# Editing a nanobody against an HTH rpiR-type domain-containing protein

Target, an HTH rpiR-type domain-containing protein: MSKYNKLWQYIKDNKAGDFELSFDELGQQAGVALDHSFLRYKKELPAYGFEVQKISLKNKVVKFHQL

Starting nanobody, numbered sequentially along its chain: ELQLVESGGGLVQAGGSLTVSCAASGDTFGILAMGWSRQAPGKERELVAEIDDDGNTDYADTVKGRFTISRDNAKNTLYLQMNSLKPEDTAMYYCAALQIRRGRWVMHWGQGTQVTVSG

Folding the sequences together gives this model.
């Protein structure tokens, strides 16, 4: 079971199209402490119908795209 | 601890080119994104370029088309190629890197390298 399954399920259930989640919101929705493994586990997201499009330093968000 | 050290700054004439570099050392694992900010005297710090772990880039409108950010993962080095330089580009240029540490998003900064554009 993925460490980030709760976050991916949240995205699948609540999001469509292109959207952003702030770094704070990612931490809240994940239900676990985020760490560097996010870079590895984000590759699971296509199985939920989405992908990480970009990590933005300027806006402190992760941008997502619906496949 | 992640350490960021910039180099390559200097004096250049308007219209010229310059490359600045940022060497990352120490705890370099898990860097999610890196970028370049600049601060001129009396102005706020401005993020001018960024690159994420997948190589996606973004630029401030003021430098788009003139500046190119790149990363050499084998050398843990970030670059900013600056072309068609203008006096308005004069600033201290700072390297930035984003990591997640103990559940927190942490932005690391270097000490900066001065770029001065005359003319």
């Amino acid at each position: 079971m993925s460490k980030y399954n709760k976050l991916w399920q949240y995205i699948k259930d609540n999001k469509a199209g292109d959207f952003e989640l702030s770094f704070d919101e990612l931490g809240q929705q994940a239900g676990v402490a985020l760490d560097h493994s996010f870079l590895r586990y984000k590759k699971e997201l296509p199985a939920y119908g989405f992908e990480v499009q970009k990590i933005s330093l300027k806006n402190k968000v992760v941008k997502f795209h619906q496949l | 601890e992640l350490q960021l050290v910039e180099s390559g700054g200097g004096l250049v004439q308007a219209g010229g080119s310059l490359t600045v570099s940022c060497a990352a050392s120490g705890d370099t694992f898990g860097i999610l994104a890196m970028g370049w900010s600049r601060q001129a005297p009396g102005k706020e710090r401005e993020l001018v370029a960024e690159i994420d772990d997948d190589g996606n880039t973004d630029y401030a409108d003021t430098v788009k088309g003139r500046f190119t950010i790149s990363r050499d993962n084998a050398k843990n080095t970030l670059y900013l190629q600056m072309n068609s330089l203008k006096p308005e580009d004069t600033a201290m240029y700072y390297c930035a890197a984003l990591q997640i540490r103990r559940g927190r998003w942490v932005m690391h900064w270097g000490q900066g390298t001065q770029v001065t554009v005359s003319g």

All structures and binding effects described here are computed, not measured.

## 1. F29S

The binder's Phe29, in CDR1, rests against target His36. What happens when F29S replaces its ring with a small polar side chain?

Prediction: The edit is predicted to be neutral, and the starting design remains the running best. Ser29 only grazes His36, which suggests that the aromatic contact contributes little.

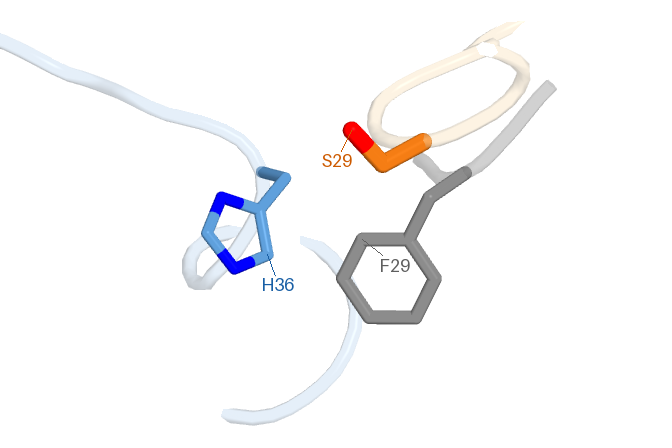
F29S beside target His36, with the old side chain in gray, the new one in orange and the target in blue. Only one of the repeated predictions is pictured each time, with dashes for its possible hydrogen bonds; the discussion ignores those that don't recur across predictions.

## 2. L32I+E50K+D53R

Binder Leu32 touches target Leu39 and Ile55. Binder Glu50 forms a salt bridge with target Lys54 and hydrogen-bonds to the backbone of Leu57 and Lys58, while binder Asp53 pairs with target Lys42. How does L32I+E50K+D53R fare?

Prediction: Predicted binding is far weaker, and the mutant cannot be placed reliably on the target. Positive charges facing lysines are a likely cause, although the edits are not tested separately.

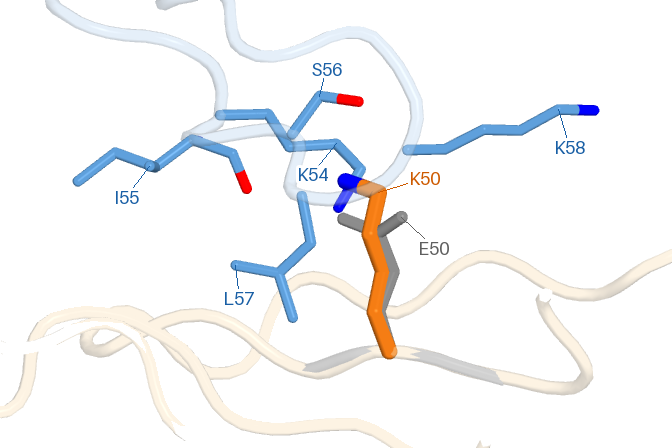
E50K laid onto the earlier design's pose, near target Lys54, Ser56, Leu57 and Lys58.

## 3. D52I

Asp52, in the binder's CDR2, lies against target Ile55 and hydrogen-bonds to its backbone. What does making it nonpolar with D52I do?

Prediction: The result is a large predicted loss, with no dependable binding pose. An isoleucine side chain cannot hydrogen-bond, so it probably leaves a target backbone group without a partner.

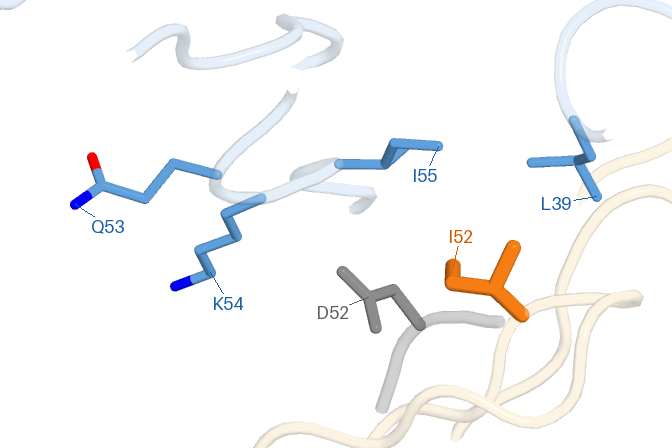
D52I with target Leu39, Gln53, Lys54 and Ile55.

## 4. L32E+I100D+W105F

Binder Leu32 meets target Leu39 and Ile55, and binder Ile100 meets target Leu34 and Asp35. Binder Trp105 covers target Phe23, Leu26 and Leu34, with a hydrogen bond to the Phe23 backbone. What follows from L32E+I100D+W105F?

Prediction: This mutant is expected to be a much weaker binder, and its placement is uncertain. Burying carboxylates against a largely nonpolar surface is plausibly costly, but no single edit can be blamed.

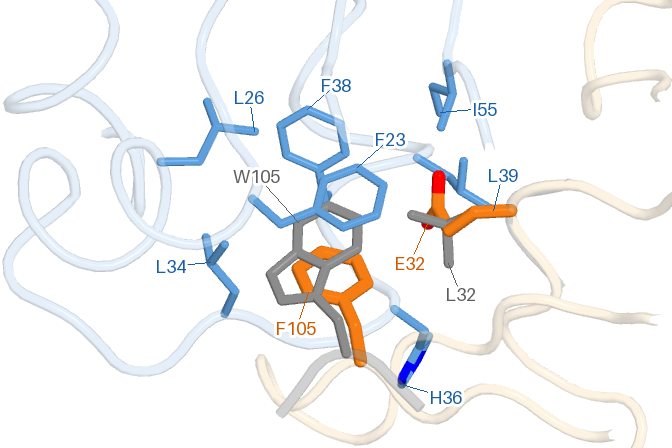
W105F and L32E overlaid on the earlier pose, with target Phe23, Leu26, Leu34, Leu39 and Ile55.

## 5. F29L

F29L turns binder Phe29, which leans on target His36, into a smaller residue that is still hydrophobic. How does predicted binding respond?

Prediction: Predicted binding is stronger, and F29L enters the running best. Leu29 still touches His36, while binder Ala33 loses contact with target Leu57. Leucine may fit better than phenylalanine or serine, but the contacts do not explain the gain.

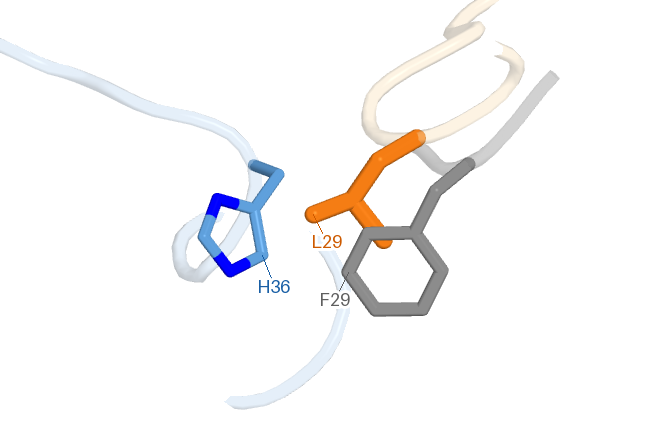
F29L next to target His36.

## 6. M107E

Met107, in the binder's CDR3, sits against target Leu57. What is the effect of introducing an acid with M107E?

Prediction: There is a predicted gain, and the edit is carried forward. Glu107 trades the Leu57 contact for a salt bridge with target Lys60, and binder Leu32 now reaches target Phe23. The charge pair is probably worth more than methionine's packing.

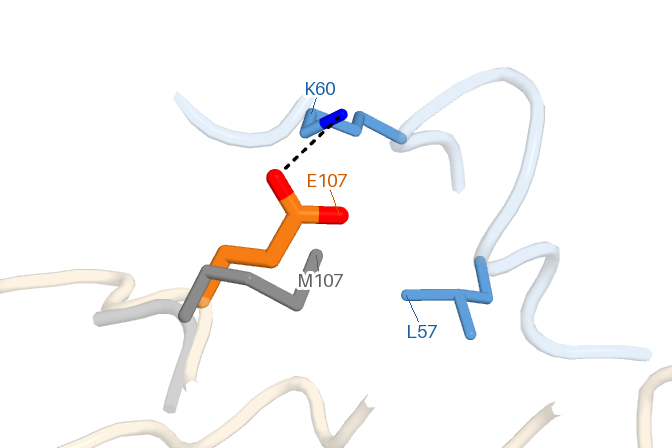
M107E with target Leu57 and Lys60.

## 7. L98W

Binder Leu98, also in CDR3, contacts target Phe23 and Leu57. What comes of enlarging it with L98W?

Prediction: The edit is predicted to be strongly deleterious and is not kept. Trp98 retains those contacts and adds target Lys60, while the salt bridge to target Lys54 passes from binder Glu50 to Asp58. The contacts offer no clear cause, though Trp98 may crowd binder Trp105, which also lies on Phe23.

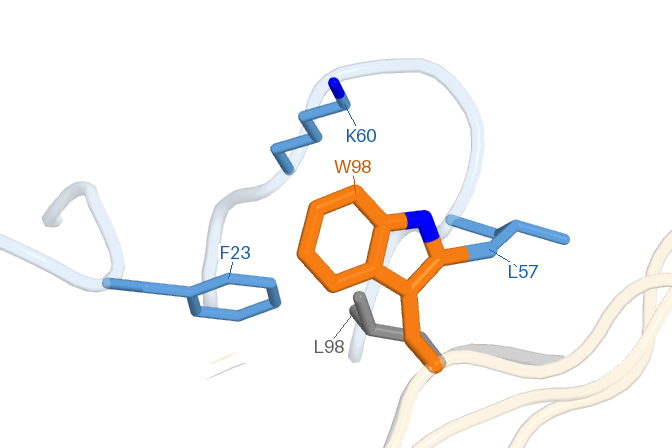
L98W among target Phe23, Leu57 and Lys60.

## 8. W105L

Binder Trp105 spreads across target Phe23, Leu26 and Leu34. How does the smaller side chain of W105L compare?

Prediction: The mutant is expected to be a stronger binder and becomes the running best. Leu105 touches target Phe23 and Lys60, and binder Leu98 exchanges its Phe23 contact for one with Lys60. Less bulk may let CDR3 settle more comfortably, even though this position no longer reaches Leu26 or Leu34.

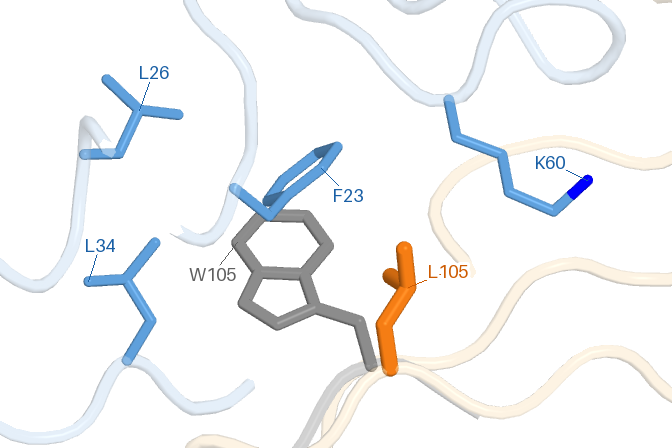
W105L with target Phe23, Leu26, Leu34 and Lys60.

## 9. L98W+L105T+V106S

Binder Leu98 now touches target Leu57 and Lys60, binder Leu105 touches target Phe23 and Lys60, and binder Val106 has no consistent partner. What does L98W+L105T+V106S bring?

Prediction: It brings a predicted gain, and all three edits join the running best. Trp98 spans target Phe23, Ile55, Leu57 and Lys60, Thr105 keeps Phe23, and Ser106 makes no lasting contact. Binder Ile100 gains Phe23, binder Thr57 forms a backbone hydrogen bond to target Lys54, and that lysine's salt bridge again moves from binder Glu50 to Asp58.

Comparison with mutant 7 suggests that Trp98 needs a small residue at binder position 105, although the credit belongs to the combination.

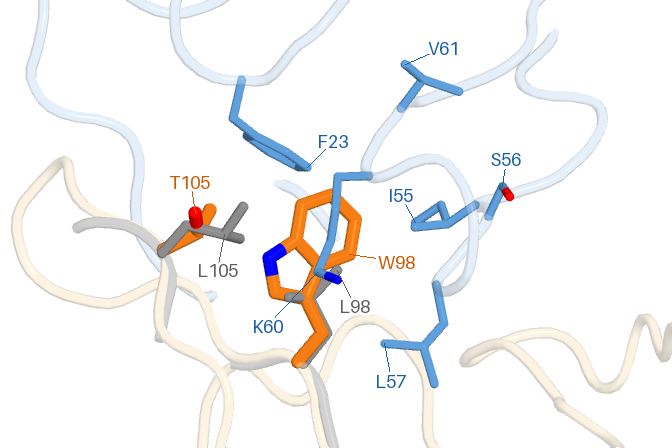
L98W and L105T with target Phe23, Ile55, Leu57 and Lys60.

## 10. A33V

Ala33, in the binder's CDR1, touches target Leu57 in the running best. What happens when A33V adds a branched side chain?

Prediction: Predicted binding is weaker, so alanine stays. Val33 reaches target Ile55 as well as Leu57, but its bulk may strain an already filled space. An added contact need not mean a better fit.

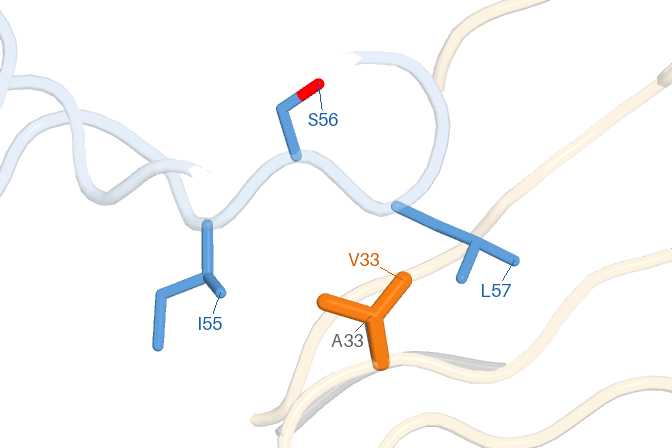
A33V beside target Ile55, Ser56 and Leu57.

## 11. I100Q

Binder Ile100 lies against target Phe23, Leu34 and Asp35. How does the polar, uncharged replacement I100Q perform?

Prediction: The edit gives a predicted loss and is dropped. Gln100 touches the same residues, so the difference is probably chemical: an amide suits the nonpolar Phe23 and Leu34 less well than a hydrocarbon does.

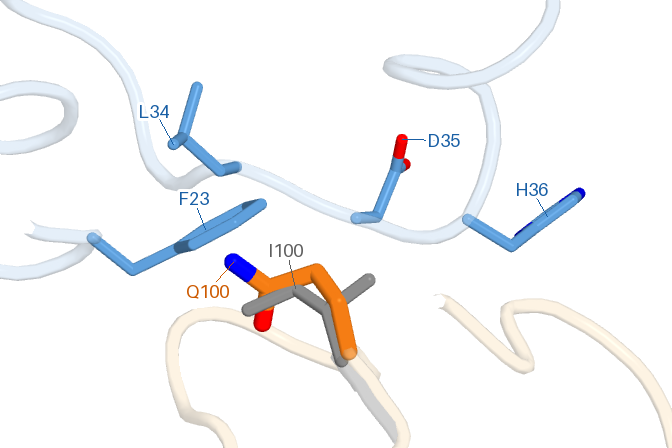
I100Q with target Phe23, Leu34, Asp35 and His36.

## 12. I100D

What if the same binder Ile100, next to target Phe23, Leu34 and Asp35, becomes an acid through I100D?

Prediction: The predicted loss is large, and no trustworthy pose emerges. Aspartate probably gives up hydrophobic packing while also repelling Asp35. This edit alone might have been enough to cause the loss in mutant 4.

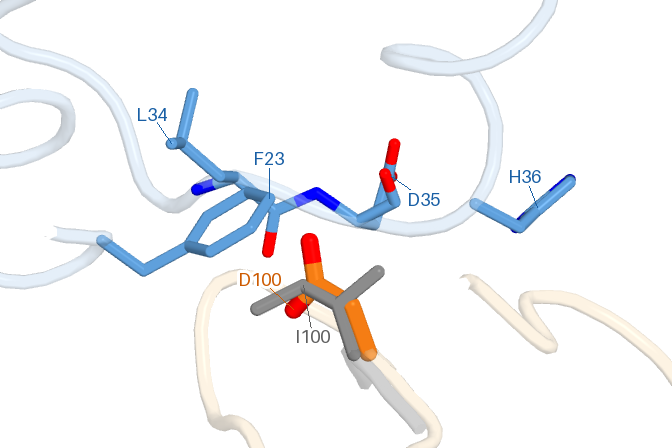
I100D superimposed on the earlier pose, near target Phe23, Leu34, Asp35 and His36.

## 13. T57A

Binder Thr57 hydrogen-bonds through its backbone to target Lys54. What does trimming its side chain with T57A change?

Prediction: Predicted binding is about the same, and the running best keeps threonine. Ala57 scarcely reaches Lys54, and binder Leu47 loses contact with target Leu57. However, Lys54 gains a salt bridge with binder Glu50 and a hydrogen bond to the backbone of binder Asn56, which may compensate.

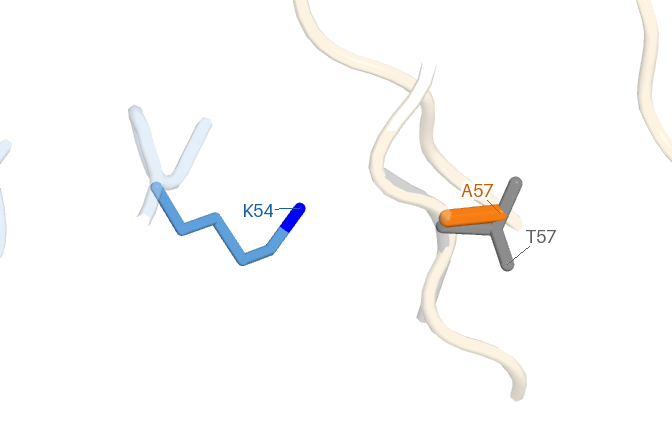
T57A next to target Lys54.

## 14. L29F+G30N+W98L

Binder Leu29 contacts target His36, binder Gly30 brushes target His36 and Leu39, and binder Trp98 covers target Phe23, Ile55, Leu57 and Lys60. Where does L29F+G30N+W98L lead?

Prediction: The combination is predicted to be strongly deleterious. Phe29 stays on His36 and Asn30 hydrogen-bonds to it, but Leu98 reaches neither Phe23 nor Ile55, and binder Leu32 also loses Ile55. Thinner hydrophobic packing is a plausible cause, although all three edits may contribute.

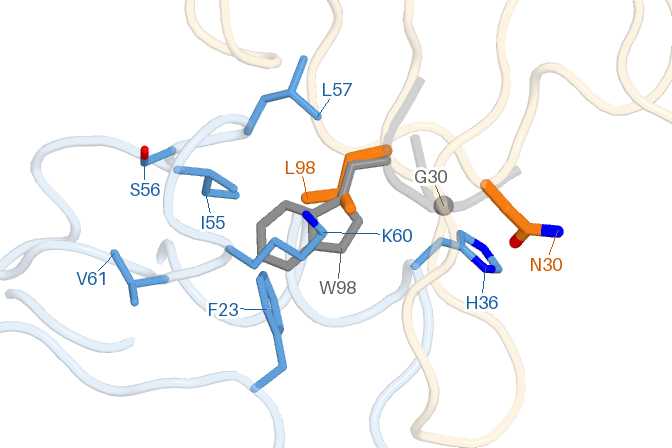
W98L and G30N with target Phe23, His36, Ile55, Leu57 and Lys60.

## 15. G30N

Binder Gly30 makes only glancing contact with target His36 and Leu39. What does G30N do on its own?

Prediction: The mutant is expected to be a weaker binder. Asn30 settles against His36, apparently displacing binder Leu29, while binder Leu32 and Ala33 lose target Ile55 and Leu57, respectively. A side chain here seems to disturb CDR1. The loss is smaller than in mutant 14, suggesting that the other edits there together add a cost.

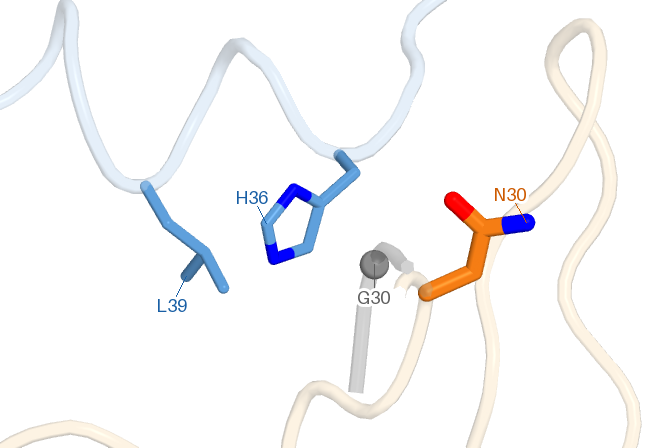
G30N with target His36 and Leu39.

## 16. A33Q+T57W+I100H

Binder Ala33 touches target Leu57, the backbone of binder Thr57 bonds to target Lys54, and binder Ile100 meets target Phe23, Leu34 and Asp35. What results from A33Q+T57W+I100H?

Prediction: Predicted binding is much weaker, with no convincing arrangement of the complex. The effects cannot be separated, but the result agrees with the earlier costs of bulk at binder position 33 and polarity at 100.

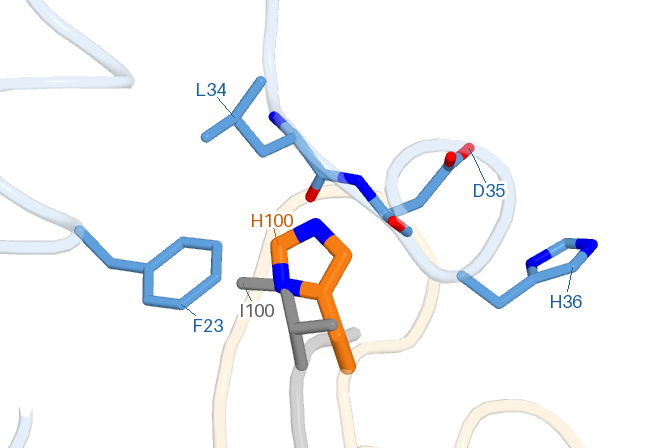
I100H placed on the earlier pose, with target Phe23, Leu34, Asp35 and His36.

## 17. I31L+D54T+I100P

Binder Ile31 skims target Leu39, binder Asp54 forms salt bridges with target Lys42 and Lys43, and binder Ile100 rests on target Phe23, Leu34 and Asp35. How does I31L+D54T+I100P turn out?

Prediction: A large predicted loss follows, and the binding geometry is unresolved. Threonine cannot form the salt bridges, and proline may distort CDR3, but each edit's share is unknown.

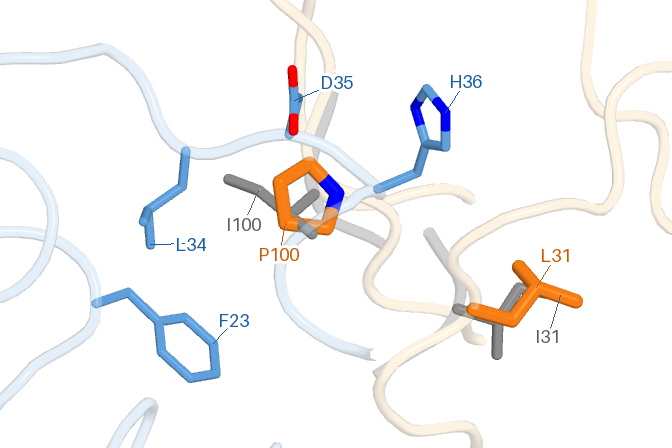
I100P and I31L with target Phe23, Leu34, Asp35 and His36.

## 18. L32N+G103I+T105M

Binder Leu32 nestles among target Phe23, Leu39 and Ile55. Binder Gly103 shares a backbone-to-backbone hydrogen bond with target Leu34, and binder Thr105 touches target Phe23. What is expected of L32N+G103I+T105M?

Prediction: It is expected to be a far weaker binder, without a reliable pose, so the running best stands. Polarity at binder position 32, lost backbone freedom at 103 and crowding between 105 and Trp98 are all possible causes.

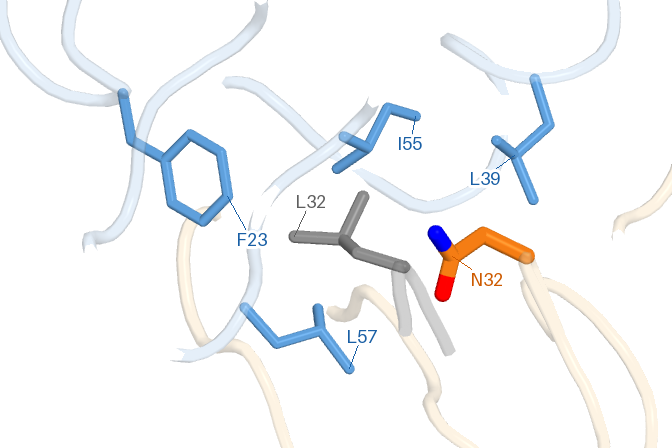
L32N with target Phe23, Leu39, Ile55 and Leu57.

## What this target wants from a binder

The overall best is mutant 9, which carries F29L+L98W+W105T+V106S+M107E relative to the start. Its predicted binding is far stronger than the starting design's, and its interface is modelled with confidence.

Final sequence: ELQLVESGGGLVQAGGSLTVSCAASGDTLGILAMGWSRQAPGKERELVAEIDDDGNTDYADTVKGRFTISRDNAKNTLYLQMNSLKPEDTAMYYCAAWQIRRGRTSEHWGQGTQVTVSG

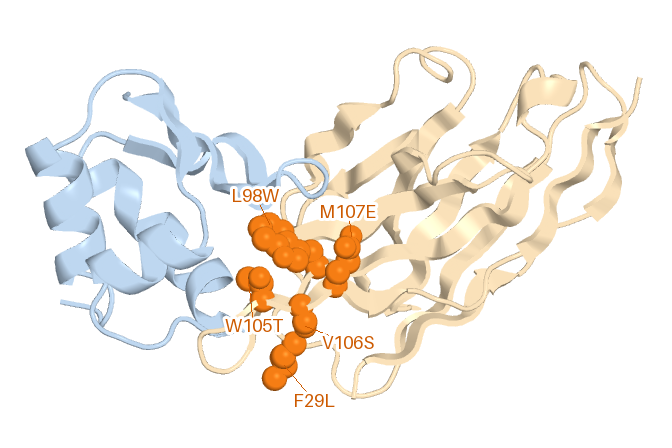
The final complex, with the target in pale blue, the binder in pale orange and side chains that differ from the start as orange spheres.

The predictions favor hydrophobic cover for target Phe23, Leu34, Leu39, Ile55 and Leu57, supplied by binder Leu32, Ala33, Trp98 and Ile100, along with framework Leu47. Trp98 is favored in the company of Thr105 and Ser106, and leucine is the best residue tried at binder position 29, against target His36.

They also favor acids facing the target's lysines: binder Asp53 and Asp54 at Lys42, Asp54 at Lys43, Asp58 or Glu50 at Lys54, and Glu107 at Lys60. Binder Glu50, Asp52, Asn56 and Gly103 hydrogen-bond to the target backbone. Among these polar contacts, only those of Asp52 and Glu107 are supported by single edits.

On the binder, the predictions argue against polar or acidic residues at 100, isoleucine at 52, added bulk at 30 or 33, and tryptophan at both 98 and 105. Combined edits also caution, less directly, against positive charges at 50 and 53 and polar residues at 32.